# Side-chain replacements in a minibinder against Smittium YybD

The binder studied here covers a largely helical surface of the UPF0039 protein YybD from Smittium. The surface comprises one long helix, a shorter helical stretch and the adjoining loop residues, with small hydrophobic side chains set among polar and charged ones. The binder is an 86-residue miniprotein that presents its second and third helices and nearby loops to this site.

Target sequence: MSDIRKSLKLILAKTQEELDQGAKVRSIVLTTEMGFDVASQIDEKDSISKYVLATITTPENKTIPIGSLRLYRYSPKVVKIGRVAVLKDYRSLGVGKEMMLFAEDFIWNYDEYAGVEEIGLNSVFEKQEFYKKLGYHTVGDMFLEENHPHIYMARHRPLHPY

Starting binder sequence: SREGLVRQIREAIARFRELAEEDGSDDYSAASYLFVQLLQAVAEAAEENDEERFEKLRRALRIFVRVYRGNRYGPFFRRVLRRLER

Here is the predicted structure of the unmutated complex.
Amino acid sequence: MSDIRKSLKLILAKTQEELDQGAKVRSIVLTTEMGFDVASQIDEKDSISKYVLATITTPENKTIPIGSLRLYRYSPKVVKIGRVAVLKDYRSLGVGKEMMLFAEDFIWNYDEYAGVEEIGLNSVFEKQEFYKKLGYHTVGDMFLEENHPHIYMARHRPLHPY
Amino acid sequence: SREGLVRQIREAIARFRELAEEDGSDDYSAASYLFVQLLQAVAEAAEENDEERFEKLRRALRIFVRVYRGNRYGPFFRRVLRRLER
Repeated sequence: MSDIRKSLKLILAKTQEELDQGAKVRSIVLTTEMGFDVASQIDEKDSISKYVLATITTPENKTIPIGSLRLYRYSPKVVKIGRVAVLKDYRSLGVGKEMMLFAEDFIWNYDEYAGVEEIGLNSVFEKQEFYKKLGYHTVGDMFLEENHPHIYMARHRPLHPY
Repeated sequence: SREGLVRQIREAIARFRELAEEDGSDDYSAASYLFVQLLQAVAEAAEENDEERFEKLRRALRIFVRVYRGNRYGPFFRRVLRRLER
């Protein structure tokens, strides 16, 4: 149990294989489990988006993908995180939090995102508390996306004395 | 023509599964998962006469073929897309 958690690895997907592995995780979670239309699992923004991939190593020494999310630079000041997915069997391990922290570190600290002031996301309405615990706050009213309730949530660049 | 399109999709799915089995690689199983889901959804939209969803899926399929161009099966994905858009 704890050994699997210690094997958690987070990367920014760069190879076709890494992108494929993330797509499978997202398809399983978002389409098969949650019922979002598979048409929404890919769009024109993907050509300019980045993906985080979370993997673990099994006791049989096999590396498997278990989590993914998308980074899309919506504007010079805003990056949107979307398509957050963790395989059902691995949700009690804090993987979602670790993926968000990894993504936020990348957005706040890498030169290619210089000028970004806000990270935003369209949360499934029932998942608001998860993001609130990570420092996100709701903005505006609930809306429907693919016939599911969502709400926009945002976090602003933190101030660091160092 | 709807019946013919659905038959073409099922044939493409069967052929792709044969190709993926021959390779035996986990890398190719990941790519086949999304591709098969998209094709199955196109067949469902065609059977249901859901024109809005069908158009959405056609666009998604075009994007898929472009984004996954570097996959070993990229040429196969392009061939299937061209046949479905005739």

All structures and outcomes here are computed by a structure prediction model rather than measured, and real binding may differ. Each variant is built from and compared with the best design so far, called the reference. Replacements are always in the binder, and they are carried forward only when the variant ranks better.

## L38Y

L38Y ranks worse than the starting design. In the binder's second helix, L38 packs against target V38. Tyrosine keeps that contact, reaches target I42 and forms a hydrogen bond to the backbone of V38. These additions do not explain the loss, though a rigid ring with a polar tip may fit this aliphatic patch less comfortably than leucine.

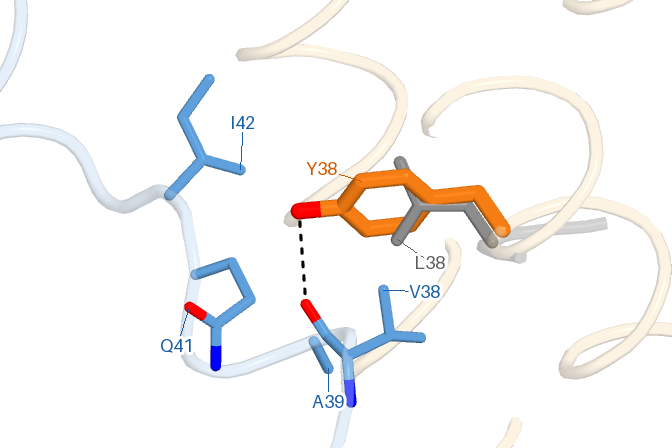
Binder L38Y beside target V38, A39, Q41 and I42, with the old side chain in gray, the new one in orange and target residues in blue. Only one of the repeated predictions is pictured each time, with dashes for its possible hydrogen bonds; the text follows the consensus of the predictions, so the two can differ.

## Y33L

Y33L gives a predicted gain and becomes the reference. Y33, also in the second helix, lies against target K24, S27 and I28 and hydrogen-bonds to target T32, whereas leucine touches only S27. Elsewhere, binder A31 now packs against target D20, and binder Y68 forms a hydrogen bond to target R26. A plausible reading is that removing the ring lets the binder settle more favorably along the long helix, outweighing what position 33 gives up.

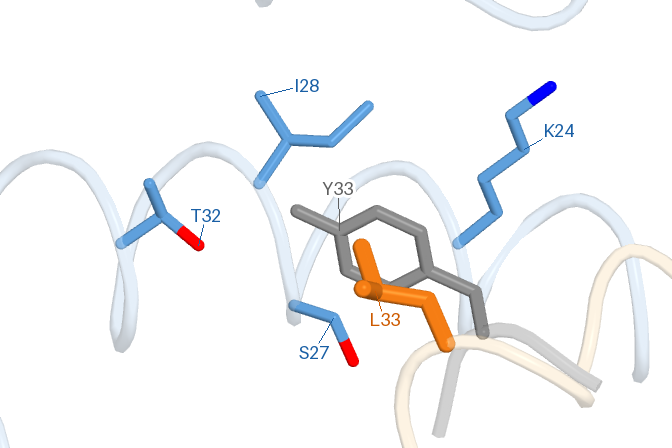
Binder Y33L with target K24, S27, I28 and T32.

## D26S, A30L and L33K

The combination of D26S, A30L and L33K ranks far worse, and the model cannot place the binder with confidence. In the reference, loop residue D26 only grazes target K62, loop residue A30 rests on target K24, and L33 meets target S27. Leucine may crowd position 30, and lysine at 33 could bring a positive charge near target K24, but the replacements cannot be judged separately.

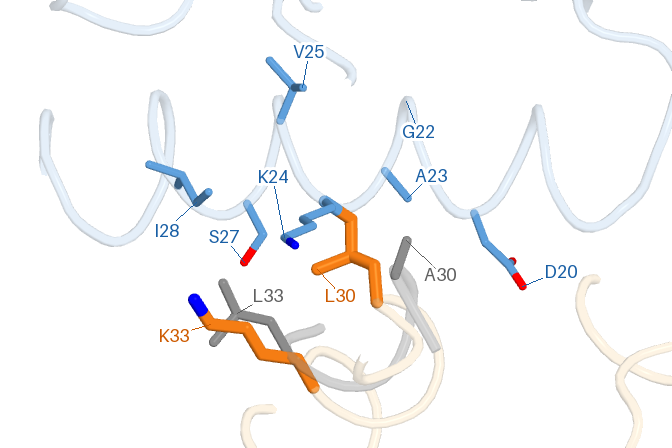
Binder A30L and L33K with target D20, G22, A23, K24, V25, S27 and I28.

## F64Y

F64Y leaves the ranking essentially unchanged and is not retained. Either ring at this third-helix position packs against target I42, and the added hydroxyl finds no partner. Binder K56 gains a salt bridge to target D37, while binder Q37 loses its packing against target V38. The site appears to tolerate the hydroxyl without benefiting from it.

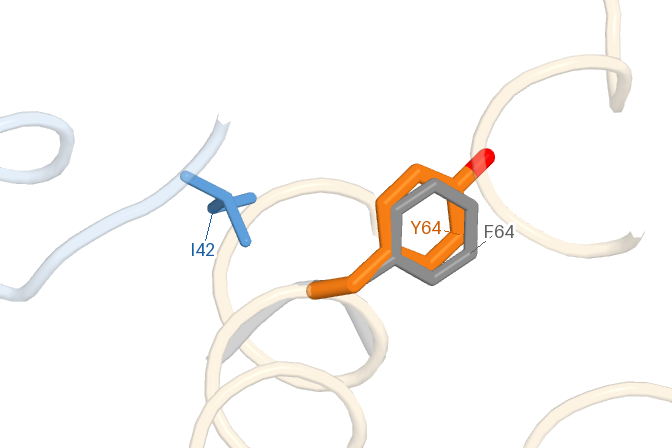
Binder F64Y with target I42.

## Y68F

Y68F is predicted to weaken binding. Y68, in the third helix, packs against target D20, A23 and I42 and hydrogen-bonds to target R26. Phenylalanine preserves the packing but lacks the hydroxyl needed for that bond. Binder A60 also gains contact with target A39, and binder Q37 loses contact with target T31. The missing hydrogen bond is the likeliest cause: unlike a hydroxyl at position 64, this one has a partner.

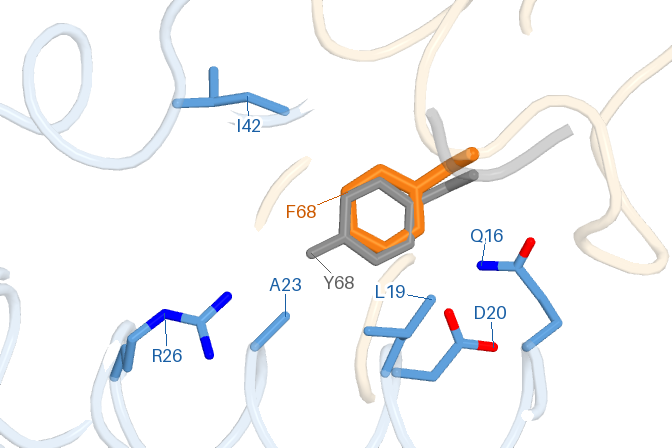
Binder Y68F with target Q16, L19, D20, A23, R26 and I42.

## A30V, I63D and R66V

Together, A30V, I63D and R66V produce a large predicted loss, with no reliable binding arrangement. Binder A30 had rested on target K24, and R66 had no consistent partner. I63, in the third helix, had covered target I42, D43 and E44. Aspartate there would exchange hydrophobic packing for a negative charge beside acidic residues, which makes it a reasonable suspect, although its effect is not isolated.

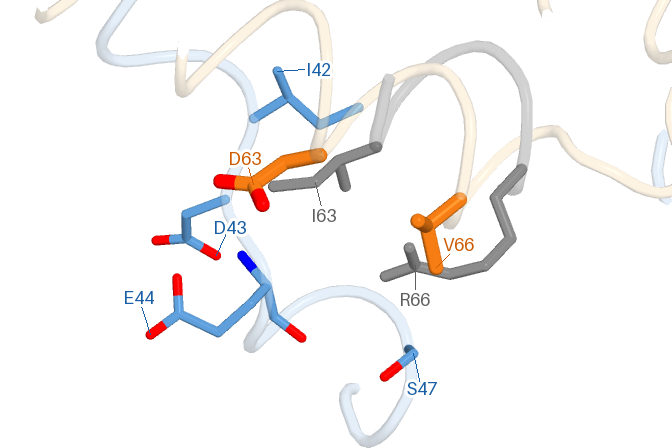
Binder I63D and R66V with target I42, D43, E44 and S47.

## D26S, L38F and K56H

The variant carrying D26S, L38F and K56H ranks far below the reference, and its position on the target is uncertain. Binder D26 had been marginal to the interface, while L38 packed against target V38 and K56, in the third helix, against target A39. Another aromatic ring at 38 recalls the loss with tyrosine, but the shorter, mostly neutral histidine at 56 or the loop replacement could also contribute.

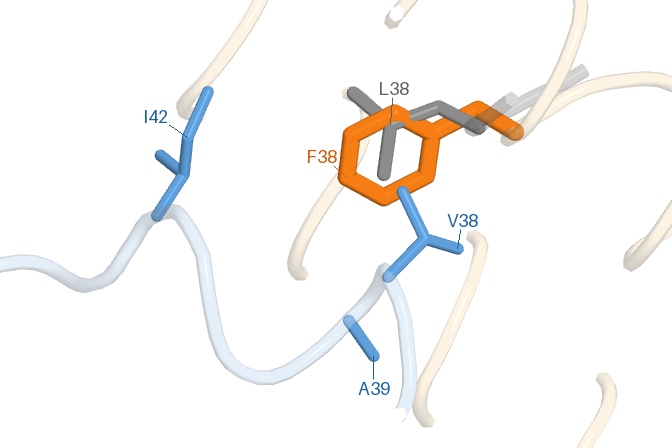
Binder L38F with target V38, A39 and I42.

## Q37T, A60M and N71H

A large predicted loss follows Q37T, A60M and N71H, leaving no dependable model of the complex. In the reference, Q37 extends from the binder's second helix to hydrogen-bond with target S27 and T32 and pack against target T31 and V38. Threonine is probably too short to do the same. Methionine also adds bulk where A60 lightly touches target A39 and I42, and histidine replaces the loop asparagine that bonds to target D20. Any of these could matter.

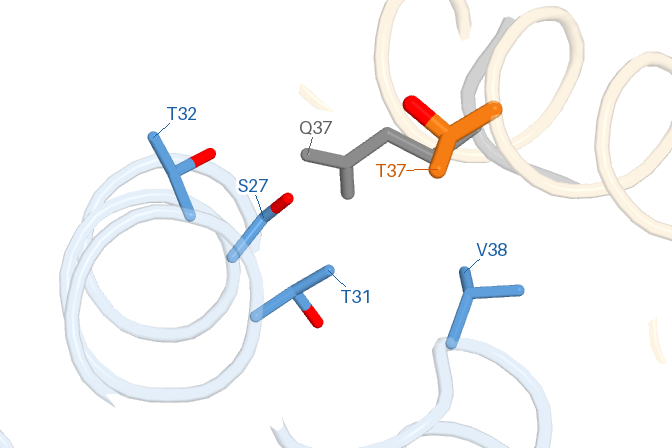
Binder Q37T with target S27, T31, T32 and V38.

## A31V, Q37L and L57N

With A31V, Q37L and L57N, the design ranks far worse and again cannot be docked confidently. Leucine approaches glutamine in size but cannot form its hydrogen bonds to target S27 and T32. Valine enlarges binder A31, which lies against target D20, and asparagine puts a polar group where binder L57 met target A39. The variant does not distinguish among these possible costs.

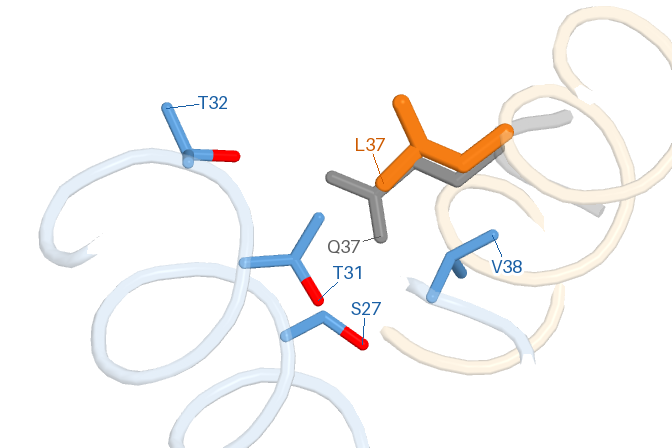
Binder Q37L with target S27, T31, T32 and V38.

## D26Y, A30R and I63M

D26Y, A30R and I63M are predicted to weaken binding greatly, and no well-defined complex emerges. Arginine places a long, positive side chain where binder A30 touched the likewise positive target K24. Tyrosine enlarges a peripheral loop residue, and methionine substitutes a flexible chain for the branched one covering target I42, D43 and E44. Every enlargement of position 30 so far accompanies a large loss, suggesting limited room, but always alongside other replacements.

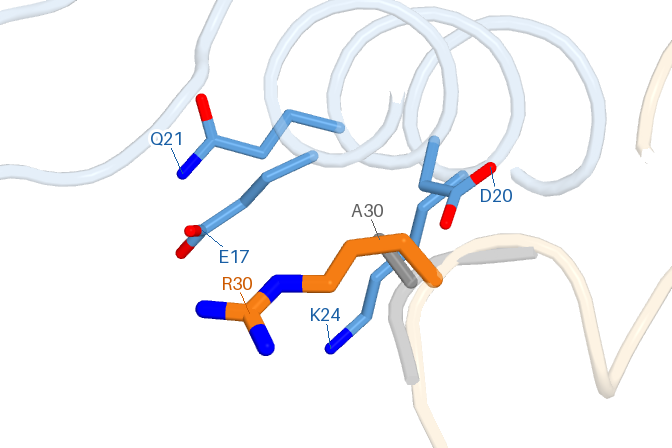
Binder A30R with target E17, D20, Q21 and K24.

## Q37W, A60Y and Y68H

The set Q37W, A60Y and Y68H falls far behind the reference in the ranking, with the binder's placement unresolved. Tryptophan puts a large ring where glutamine fitted among target S27, T31, T32 and V38, and tyrosine adds another near target A39 and I42. Histidine at 68 may be too short to reach target R26. Crowding and lost hydrogen bonds are both plausible explanations.

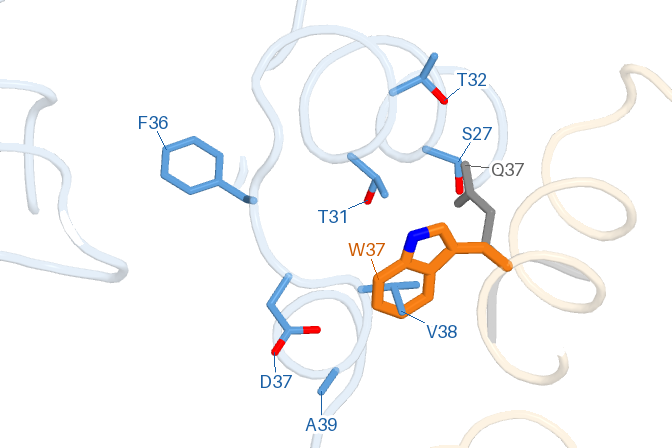
Binder Q37W, with the variant superimposed on the earlier design's pose, beside target S27, T31, T32, F36, D37, V38 and A39.

## Q37S, L57Y and I63Y

Q37S, L57Y and I63Y result in a predicted loss. Serine at 37 keeps contact with target V38 but loses T31 and the hydrogen bonds to S27 and T32. Tyrosine at 57 extends the packing from target A39 to D37 and V38 and hydrogen-bonds to D37, while tyrosine at 63 covers the same residues as isoleucine.

Binder K56 replaces binder R53 in the salt bridge to target D37, and binder A60 gains packing against target A39. Binder A31 and F64 lose their contacts with target D20 and I42, respectively. The lost glutamine bonds may outweigh the additions, though the tyrosines could share responsibility.

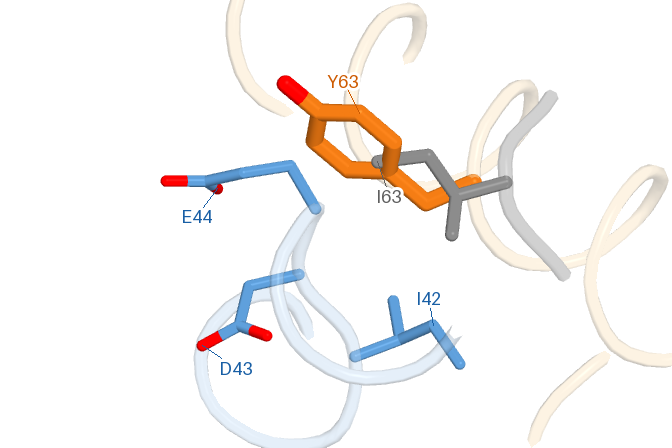
Binder I63Y with target I42, D43 and E44.

## D27E, A30G and L57A

The variant with D27E, A30G and L57A ranks better and is the new reference. Neither acid at loop position 27 has a stable target contact. Where A30 packed against target K24, glycine forms a backbone-to-backbone hydrogen bond with it, perhaps because the loop can approach more closely.

Alanine at 57 only brushes target A39, but binder A60 now packs there. Binder K56 hydrogen-bonds to target S40 and takes over from binder R53 in the salt bridge to target D37. Smaller side chains may allow a closer fit, although the gain belongs to the set as a whole.

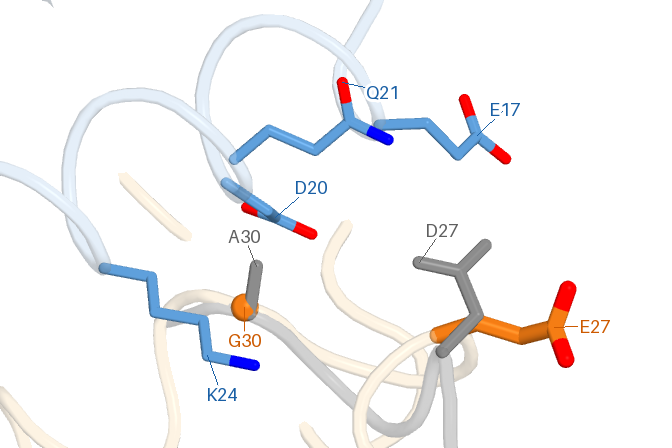
Binder A30G and D27E with target E17, D20, Q21 and K24.

## L34M, E55Q and V67N

L34M, E55Q and V67N are predicted to strengthen binding, and all are carried forward. In the second helix, L34 had only skimmed target A23, S27 and V38, whereas the longer, flexible methionine packs against target A23 and I42. In the third helix, V67 had touched target I42, and asparagine instead lies loosely near target Q16 and D46. Position 55 has no consistent contact in either form.

Binder Y68 exchanges contact with target I42 for target L19, binder K56 adds packing against target S40, and the backbone of binder G70 hydrogen-bonds to target Q16. Methionine may fill the hydrophobic center while neighboring residues shift toward the long helix, but no variant tests it alone.

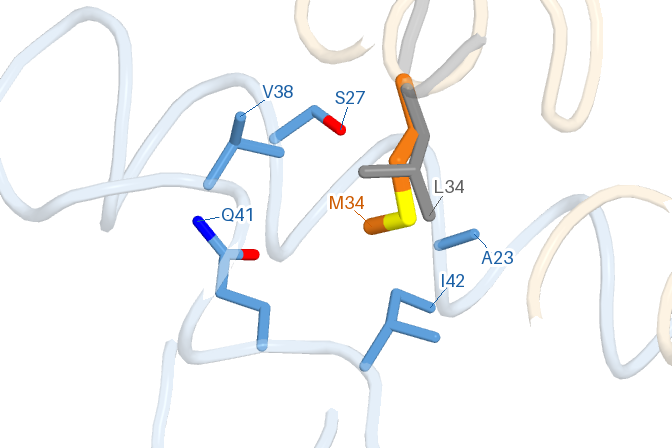
Binder L34M with target A23, S27, V38, Q41 and I42.

## N71F

N71F brings a large predicted loss. The loop asparagine packs against target D20 and hydrogen-bonds to it. Phenylalanine cannot make that bond and scarcely reaches the aspartate. Binder Y68 loses its packing against target L19 and D20, and binder A31 loses its packing against D20. New hydrogen bonds from the backbones of binder G30 and A31 to D20 evidently do not compensate. This single replacement suggests that a compact polar partner for D20 also helps seat the surrounding interface.

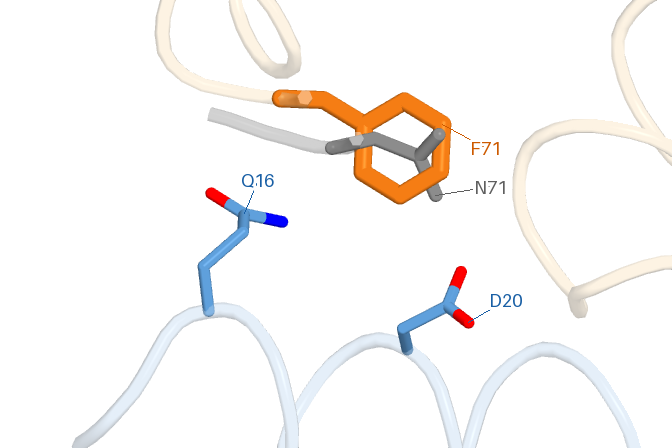
Binder N71F with target Q16 and D20.

## The final design and the requirements of the site

The best design carries D27E, A30G, Y33L, L34M, E55Q, L57A and V67N. It ranks far better than the starting design, and its interface is predicted with confidence.

Final binder sequence: SREGLVRQIREAIARFRELAEEDGSDEYSGASLMFVQLLQAVAEAAEENDEERFQKARRALRIFVRNYRGNRYGPFFRRVLRRLER

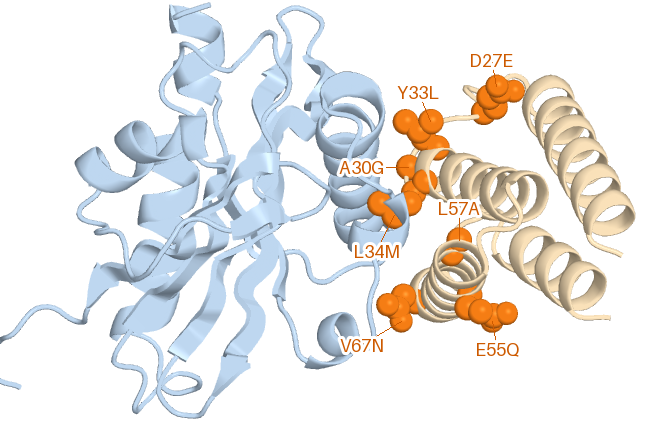
The final complex, with the target in pale blue, the binder in pale orange and side chains that differ from the start as orange spheres.

The predictions favor a hydrophobic center built from aliphatic side chains. Binder M34 covers target A23 and I42, L38 meets target V38, A60 meets target A39, and I63 lies across target I42, D43 and E44. At position 33, leucine against target S27 is preferred to tyrosine. Small residues at 30 and 57 suit the model, although they were introduced together.

Around this center, the predictions favor polar groups that reach specific partners. Single replacements support binder N71 for target D20 and binder Y68 for target R26. Binder Q37 bridges target S27 and T32, and every variant replacing it ranks worse, though always with other replacements present. Binder K56 pairs with target D37 and S40, binder R59 forms a salt bridge with target E44, and the backbone of binder G70 bonds to target Q16.

The clearest predicted liabilities are tyrosine at 33 or 38 and phenylalanine at 68 or 71. On weaker evidence from combined replacements, the predictions also discourage bulk at 30 and 60 and a negative charge at 63.